Biochemist: The target is a bacterial RNA-binding S4 domain-containing protein: MEEIRITTEYIKLDALLKLCGVVITGGQAKAAIQDGHVQVNGELCTMRGRKIRAGDSVQVAGRGFKVEKCL

The starting binder is an antibody Fv, numbered sequentially along each chain: VH: QITLKESGPTLVKPTQTLTLTCTFSGFSLSTSAVLVSWIRQPPGKALEWLAVIFLNIKKTNNPSLKSRLTVTKDTSKNQVVLTMTNMDPVDTATYYCARAFGGSTFDYWGQGTLVTVSS VL: DIQMTQSPSSLSTSVGDRVTITCRASQGIKKRLAWYQQKPGKAPKLLIYEASKLQSGVASRFSGSGSGTDFTFTISSLQPEDVATYFCQQTLDHPGTFGQGTKLEIK

Co-folded model of the target and the binder:
């Protein structure tokens, strides 16, 4: 489980995938999410604009990311 | 029409490196968010997941296999390549590549290639 | 890893009989389970995903049920062409682990 720290209240799921280096482009992020390859807190999420906050976990293709707040 | 086809040697000697190629038709690795896995099946035994490649994510089965496996893609050739070092007779199996949807449900499989590891 | 255990390991029945195969997960997997059919010398074929959803082009005599840790696969009336090995796969995690299989034969 990798930790990802954010300075904002939330980050959108598609932006998170770019930040983590899972995808290079927004189009790749959109496709990955809409094709059902991404889980948020253990549930499939197909909404690319899902707001991800500190304490949330995101998983894709066996890699997990725990989102934390900077402080 | 989506198809996958495995290619590579069918006979390998112990300690040698196996290289298998999965070639895709009906979709593009450069433009698609497709999840591809390598899966093997020893004769008469269960399927065993080996590796996944998805966008910039590569993951291999742990623990004994991780140091021996490499998975890569060549988008210009529409191919995914599995490399497995230090082959042993226990690695004798049919090797498949497969495409997933919904994370890890495999709806398209290659025909499989039997790899025998023997002196 | 989430371990999948199938029962029985082999089964021999008559054409027209109802066939039931079970699969148990070592931990809860919600409905994230697939069933495959594999005939000798062939690649696996997806029959059922998300525990109970029938894949396109699959005969309606095949069905699945269950949630959590206990899952059931059923053939309502066995046909000669159904001789194969059947196995489940958890689809919650990577690696998506497979059951050891159930070999189905006709008496």
């Amino acid at each position: 489980m990798e930790e990802i720290r954010i300075t904002t209240e939330y980050i959108k799921l598609d932006a998170l995938l770019k930040l983590c280096g899972v995808v290079i482009t927004g189009g790749q992020a959109k496709a990955a999410i809409q094709d059902g390859h991404v889980q948020v807190n253990g549930e499939l999420c197909t909404m690319r604009g899902r707001k991800i906050r500190a304490g949330d976990s995101v998983q894709v293709a066996g890699r997990g990311f725990k989102v934390e707040k900077c402080l | 029409q989506i198809t996958l086809k495995e290619s590579g040697p069918t006979l390998v000697k112990p300690t040698q490196t196996l290289t298998l190629t999965c070639t895709f038709s009906g979709f593009s690795l450069s433009t698609s968010a497709v999840l591809v896995s390598w899966i093997r099946q020893p004769p008469g035994k269960a399927l065993e997941w080996l590796a996944v490649i998805f966008l910039n994510i590569k993951k291999t089965n742990n623990p004994s296999l991780k140091s021996r496996l490499t998975v890569t893609k060549d988008t210009s050739k529409n191919q995914v390549v599995l490399t497995m070092t230090n082959m042993d007779p226990v690695d004798t199996a049919t090797y498949y590549c497969a495409r997933a949807f919904g994370g890890s449900t495999f709806d398209y499989w290659g025909q499989g290639t039997l790899v025998t590891v023997s002196s | 890893d989430i371990q999948m255990t199938q029962s029985p390991s082999s089964l021999s029945t008559s054409v027209g009989d109802r066939v039931t195969i079970t699969c148990r997960a070592s931990q809860g997997i919600k409905k994230r389970l697939a069933w495959y059919q594999q005939k000798p010398g062939k690649a696996p074929k997806l029959l059922i995903y998300e525990a109970s959803k029938l894949q396109s082009g699959v005969a309606s005599r095949f069905s699945g049920s269950g949630s959590g840790t206990d899952f059931t696969f059923t053939i309502s009336s066995l046909q000669p062409e159904d001789v194969a090995t059947y196995f489940c796969q958890q689809t919650l995690d990577h690696p998506g682990t497979f059951g050891q299989g159930t070999k189905l034969e006709i008496k």

How does it sit on the target?

Structural biologist: Its placement is uncertain, so no contacts can be assigned. Every structure and binding change we discuss is a computational prediction rather than an observation. Each variant is compared with the template, the best design so far.

Biochemist: Does light-chain L92I grip the target more tightly?

Structural biologist: Seemingly not; predicted binding is similar, so the template stays. This CDR-L3 mutation moves a branch on a hydrophobic side chain, and neither version can be placed reliably.

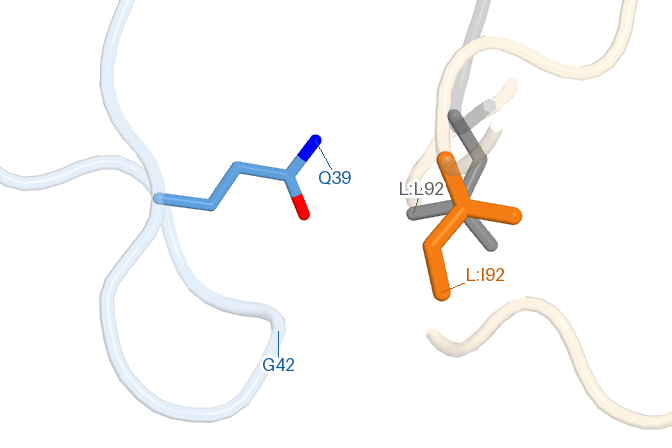
Light-chain L92I is shown with the old side chain gray, the new one orange, and target Gln39 and Gly42 blue. These views use one predicted model apiece and draw its polar contacts as dashes; the text counts only contacts that most of the models share.

Biochemist: What is expected of heavy-chain L55K?

Structural biologist: Binding is predicted to weaken. A charge replaces a hydrophobic group in CDR-H2, but without a dependable pose the cause is unclear.

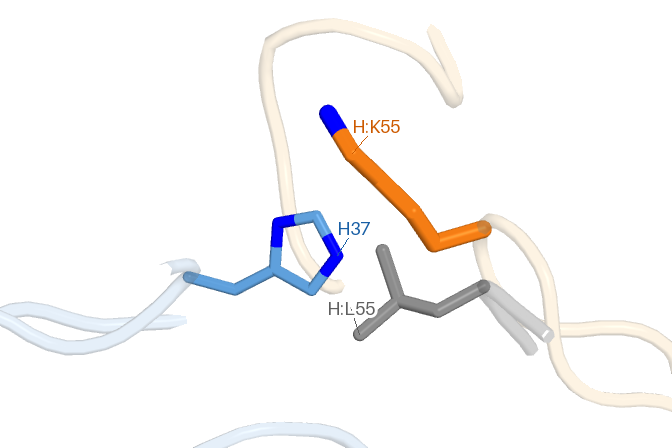
Heavy-chain L55K is shown with target His37, the old binder overlaid on the new pose.

Biochemist: If the template acquires heavy-chain I57D/K59E and light-chain H94E, which way does binding move?

Structural biologist: Downward, by prediction. CDR-H2 and CDR-L3 both become more acidic, but the placement remains unsettled and no single mutation can be blamed.

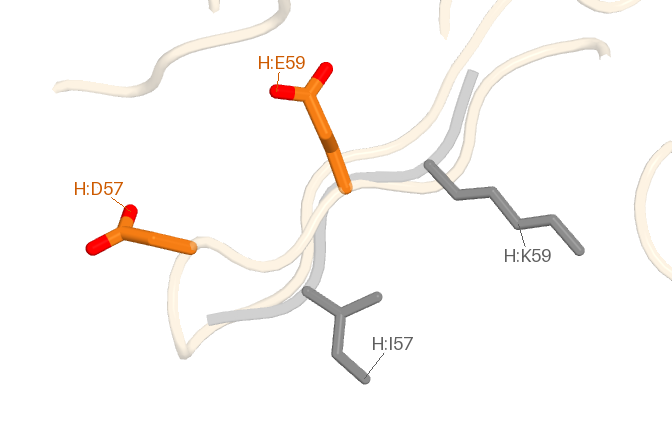
Heavy-chain I57D/K59E is shown with the old binder overlaid on the new pose.

Biochemist: Does heavy-chain G102K make the antibody stick better?

Structural biologist: Yes, predicted binding improves, and this becomes the template. A credible pose emerges, with the CDR-H3 lysine just brushing target Asp35 and Gly36. Such light contact explains little; replacing glycine may restrain the loop, or the positive charge may suit the nearby aspartate.

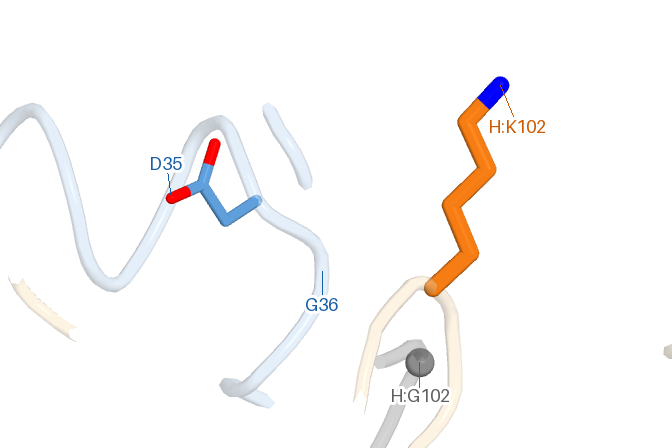
Heavy-chain G102K is shown with target Asp35 and Gly36.

Biochemist: Does light-chain L92S give a tighter hold?

Structural biologist: Seemingly not; the modelled grip loosens. Leucine rests against target Gly42 and hydrogen-bonds through its backbone to target Gln39, whereas serine only grazes that glutamine. Light-chain Lys30 also loses its hydrogen bond to the target Asn41 backbone. It gains packing on target Glu43, as heavy-chain Leu55 does on target Val23, apparently without compensating.

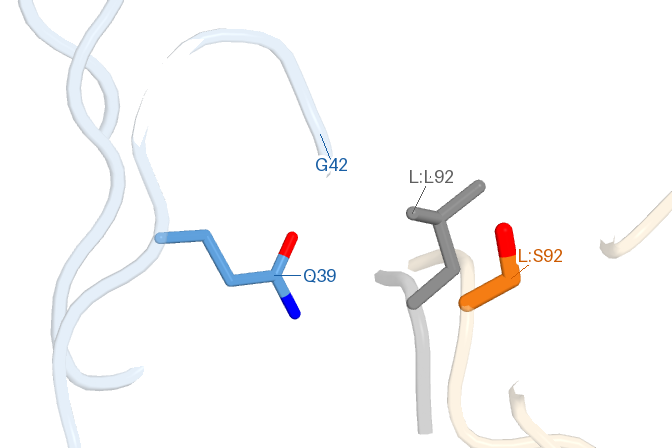
Light-chain L92S is shown with target Gln39 and Gly42.

Biochemist: How should light-chain R32K compare with the template?

Structural biologist: Predicted binding is far weaker. This CDR-L1 arginine lies against target Glu43 and Leu44, forms a salt bridge with that glutamate and hydrogen-bonds to the target Gly42 backbone. With lysine, the pose becomes uncertain. Since the charge is preserved, arginine's reach and broad hydrogen-bonding tip probably matter.

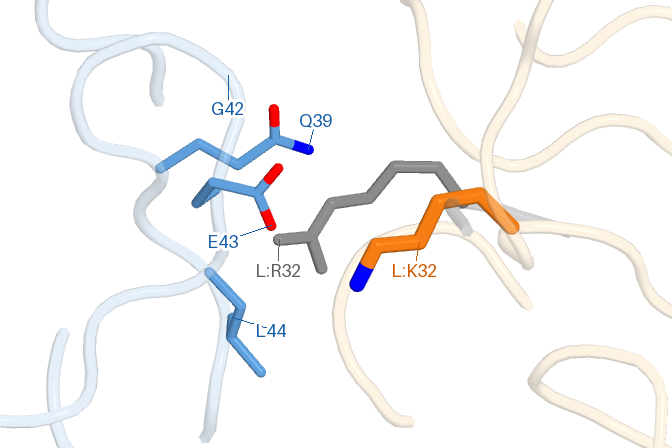
Light-chain R32K is shown with target Gln39, Gly42, Glu43 and Leu44.

Biochemist: Where would heavy-chain L35A take binding?

Structural biologist: Most likely downward, the prediction says. The CDR-H1 leucine meets target Ala61, while alanine scarcely reaches target His37. Heavy-chain Ala33 gains packing on target Ala32 and a backbone hydrogen bond to target His37, but the shortened side chain may leave a gap.

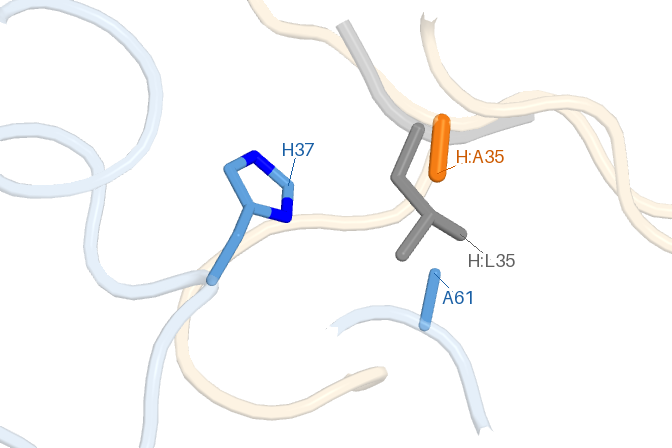
Heavy-chain L35A is shown with target His37 and Ala61.

Biochemist: In your view, does heavy-chain L55P help binding?

Structural biologist: No, computed binding is much worse. Leucine leans on target Gln28; with proline, the antibody has no reliable placement. Proline restricts the backbone and removes its amide hydrogen, so it may distort CDR-H2.

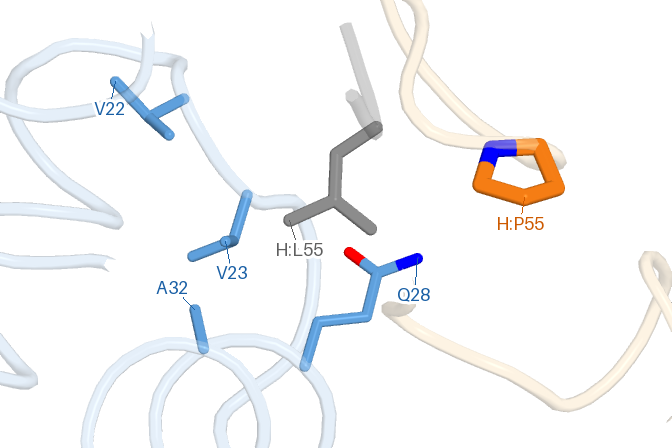
Heavy-chain L55P is overlaid on the earlier pose, with target Val22, Val23, Gln28 and Ala32.

Biochemist: Does heavy-chain A33T hold the target more firmly?

Structural biologist: Seemingly yes; predicted binding improves, and the mutation joins the template. Alanine in CDR-H1 touches target Ala31, while threonine also reaches target Gln28, about a helical turn away. Heavy-chain Leu55 gives up its contact with that glutamine, but the slightly larger side chain probably fits the helix more snugly.

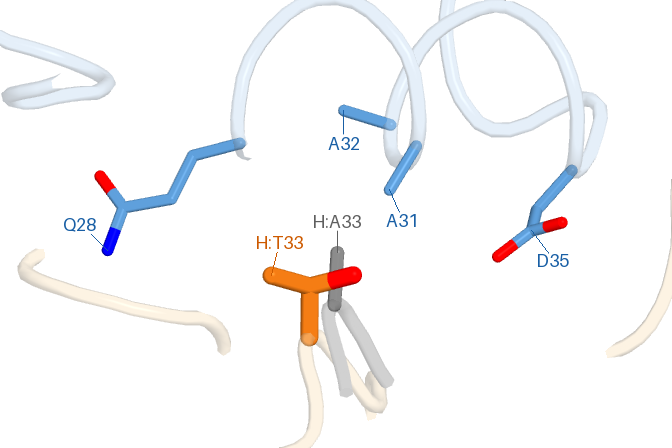
Heavy-chain A33T is shown with target Gln28, Ala31, Ala32 and Asp35.

Biochemist: What is the expected outcome for light-chain L92Q?

Structural biologist: Modelled binding is impaired. Leucine's backbone hydrogen bond to target Gln39 and packing on target Gly42 fade to glancing contacts. Light-chain Glu50 also leaves target Leu44, and light-chain His94 leaves target Ala61. With serine also worse and isoleucine tolerated earlier, a hydrophobic side chain may help position this backbone.

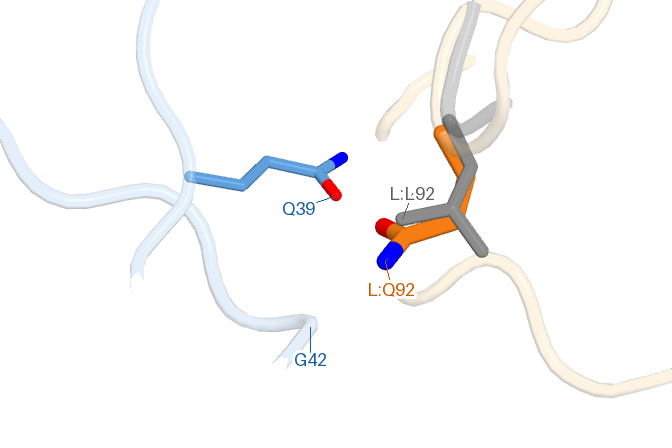
Light-chain L92Q is shown with target Gln39 and Gly42, the old binder overlaid on the new pose.

Biochemist: Suppose the template takes heavy-chain L35F. Which way does binding go?

Structural biologist: It is predicted to fall. Phenylalanine keeps leucine's current contacts with target His37 and Ala61 and adds target Val60. However, heavy-chain Phe54 trades target His37 and Val60 for Val22, and heavy-chain Ile57 loses target Val60. The ring may crowd its neighbours, whereas alanine seems too small.

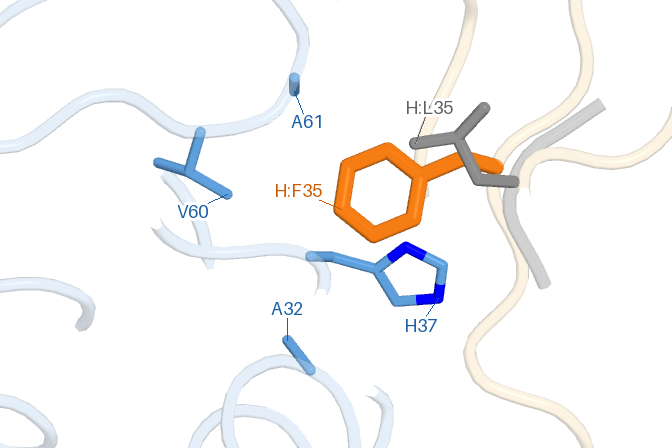
Heavy-chain L35F is shown with target Ala32, His37, Val60 and Ala61.

Biochemist: Does heavy-chain T33Q/N56I/I57L make it stick better?

Structural biologist: No, predicted binding drops sharply. In the template, heavy-chain Thr33 meets target Gln28 and Ala31, heavy-chain Asn56 skims target Gly21, Val22 and Ile24, and heavy-chain Ile57 nestles among target Val22, Val60, Ala61 and Arg63. The variant has no trustworthy pose, and the mutations' effects cannot be separated.

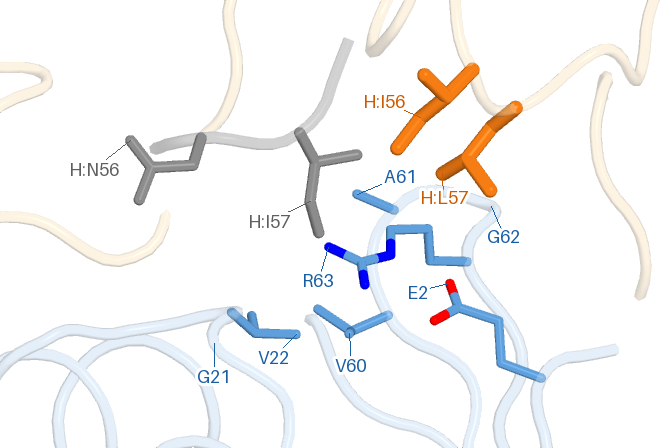
Heavy-chain N56I/I57L is overlaid on the earlier pose, with target residues including Gly21, Val22, Val60 and Arg63.

Biochemist: Does heavy-chain I57D alone tighten the grip?

Structural biologist: Seemingly not; the computed grip loosens greatly, and the pose becomes unreliable. Isoleucine covers a largely nonpolar patch around target Val22, Val60 and Ala61. Stripping water from a charged aspartate there is probably costly, even with target Arg63 nearby.

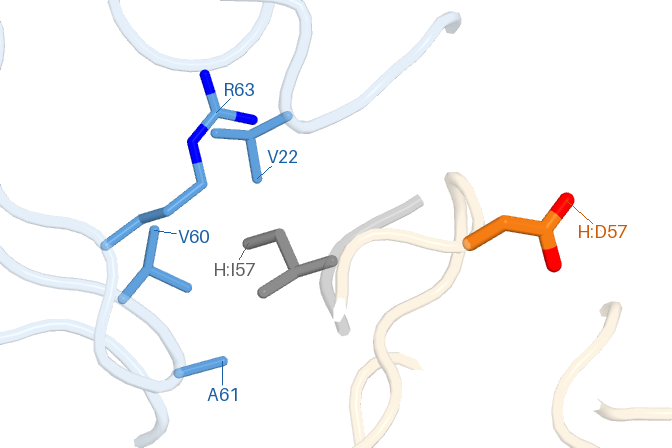
Heavy-chain I57D is overlaid on the earlier pose, with target Val22, Val60, Ala61 and Arg63.

Biochemist: How is heavy-chain F54M expected to fare?

Structural biologist: Predicted binding is comparable, so phenylalanine stays. Its CDR-H2 ring presses on target Ala32, His37, Val60 and Ala61; methionine only brushes target Val22, Val23, Val60 and Ala61. Heavy-chain Ile57 and light-chain His94 lose some packing, and the light-chain Leu92 backbone switches its hydrogen bond from target Gln39 to Gln59. These sparser contacts do not explain the tolerance.

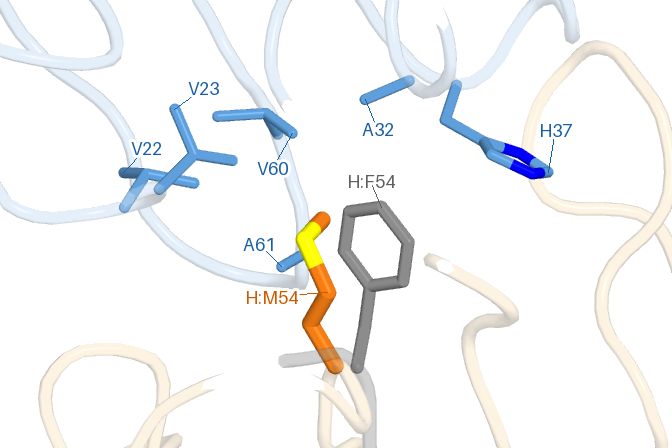
Heavy-chain F54M is shown with target Val22, Val23, Ala32, His37, Val60 and Ala61.

Biochemist: With heavy-chain K59E alone, where would binding move?

Structural biologist: Upward, by prediction, and it is carried forward. The CDR-H2 lysine hardly touches target Ala61 and Gly62, and glutamate has no consistent contact, so direct interactions do not explain the gain. Heavy-chain Phe54 shifts from target His37 and Val60 to Val22 and Val23, heavy-chain Leu55 regains target Gln28, and heavy-chain Ile57 loses target Val60. A negative charge may suit the surroundings of target Arg63. The same mutation appears in the weaker acidic combination, showing how a group can conceal a useful change.

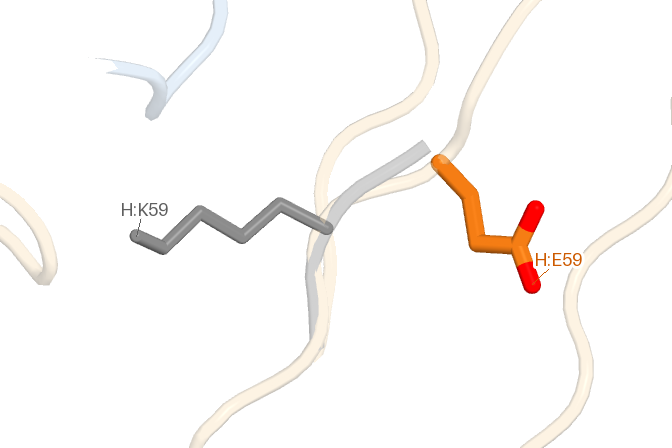
Heavy-chain K59E is shown with the old binder overlaid on the new pose.

Biochemist: Would you say heavy-chain G103L improves binding?

Structural biologist: No, modelled binding worsens. Both residues bond backbone to backbone with target Gly36, and leucine adds packing on target Gln39 and Leu44. The heavy-chain Phe101 and light-chain Leu92 backbones gain hydrogen bonds to target His37 and Gln39 respectively, though light-chain Glu50 loses target Leu44. Contacts alone do not explain the decline; CDR-H3 may need glycine's flexibility here.

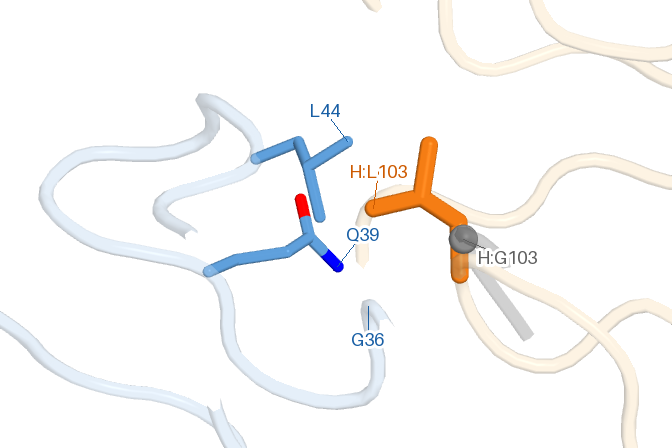
Heavy-chain G103L is shown with target Gly36, Gln39 and Leu44.

Biochemist: Does heavy-chain L35E/N56Q with light-chain T91L hold on more tightly?

Structural biologist: Seemingly yes; predicted binding improves, and this becomes the template. Heavy-chain Glu35 retains leucine's packing on target His37 and Ala61 and adds a hydrogen bond to that histidine. Where asparagine has no lasting contact, the longer heavy-chain Gln56 lies along target Gly21 to Ile24, bonding backbone to backbone with target Val22. Light-chain Leu91 keeps threonine's backbone hydrogen bond to target Gln39.

Heavy-chain Phe54 returns to target His37 and Val60, and heavy-chain Ile57 regains that valine, while heavy-chain Thr60 loses a hydrogen bond to the target Ala61 backbone. The new contacts plausibly help, but no mutation can be credited individually.

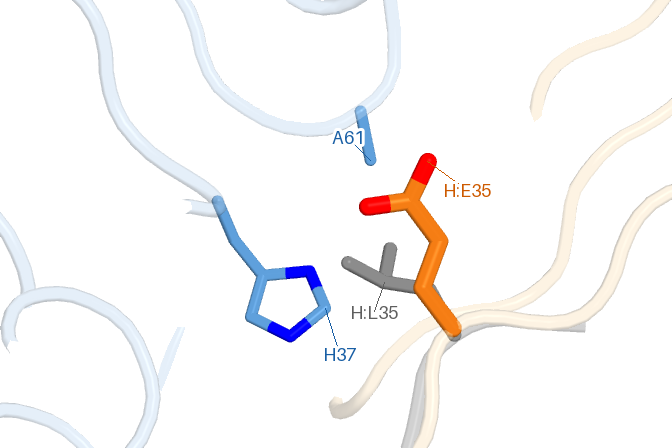
Heavy-chain L35E is shown with target His37 and Ala61.

Biochemist: What is expected of heavy-chain F54S/F101H/K102H?

Structural biologist: Predicted binding is severely impaired, with no convincing pose. In the template, heavy-chain Phe54 covers target Ala32, His37, Val60 and Ala61, heavy-chain Phe101 rests on target Asp35, and heavy-chain Lys102 bonds backbone to backbone with that aspartate. Serine lacks the hydrophobic bulk that phenylalanine and methionine share, which may contribute, but either histidine could too.

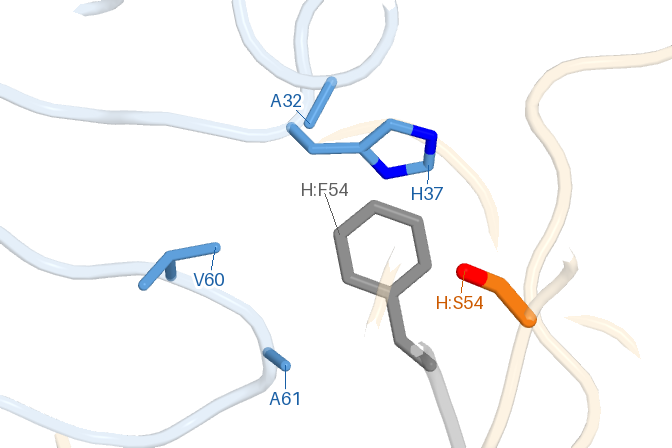
Heavy-chain F54S is shown with target Ala32, His37, Val60 and Ala61.

Biochemist: Which design comes out best overall?

Structural biologist: The one carrying heavy-chain A33T/L35E/N56Q/K59E/G102K and light-chain T91L. It is predicted to bind far better than the start, with a confidently modelled interface. Its sequence is: VH: QITLKESGPTLVKPTQTLTLTCTFSGFSLSTSTVEVSWIRQPPGKALEWLAVIFLQIKETNNPSLKSRLTVTKDTSKNQVVLTMTNMDPVDTATYYCARAFKGSTFDYWGQGTLVTVSS VL: DIQMTQSPSSLSTSVGDRVTITCRASQGIKKRLAWYQQKPGKAPKLLIYEASKLQSGVASRFSGSGSGTDFTFTISSLQPEDVATYFCQQLLDHPGTFGQGTKLEIK

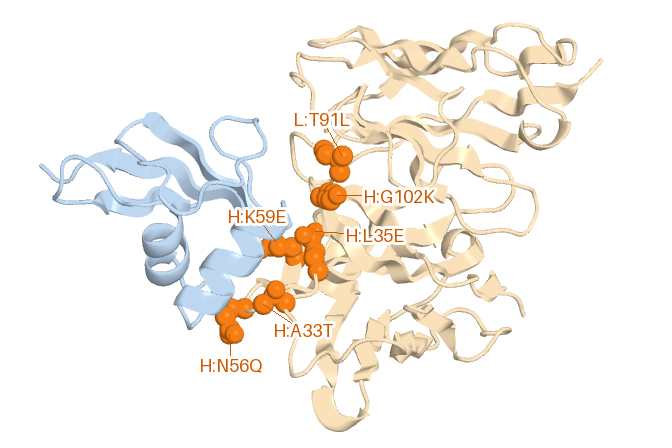
The whole final complex is shown with the target pale blue, the binder pale orange, and side chains differing from the start as orange spheres.

Biochemist: So what does this target want from a binder?

Structural biologist: The predictions favor hydrophobic cover around target Val60 and Ala61, supplied by heavy-chain Ile57 and Phe54, with methionine tolerated for the latter. Polar heavy-chain residues surround it: compact Thr33 against the target helix, medium-sized Glu35 at target His37, Gln56 along the loop around target Val22, and Glu59, which forms a salt bridge with target Arg63 in the final model. Support for heavy-chain Glu35 and Gln56 comes only from a combined variant.

They also favor backbone hydrogen bonds from heavy-chain Lys102, Gly103 and Ser104 to target Asp35 and Gly36. Around target Gln39 and Gly42, they prefer arginine at light-chain position 32 and a branched hydrophobic residue at light-chain position 92.

In the heavy chain, they argue against aspartate at 57, proline or lysine at 55, very small or bulky residues at 35, and leucine at 103. In the light chain, they disfavor polar replacements at 92 and even the conservative change to lysine at 32.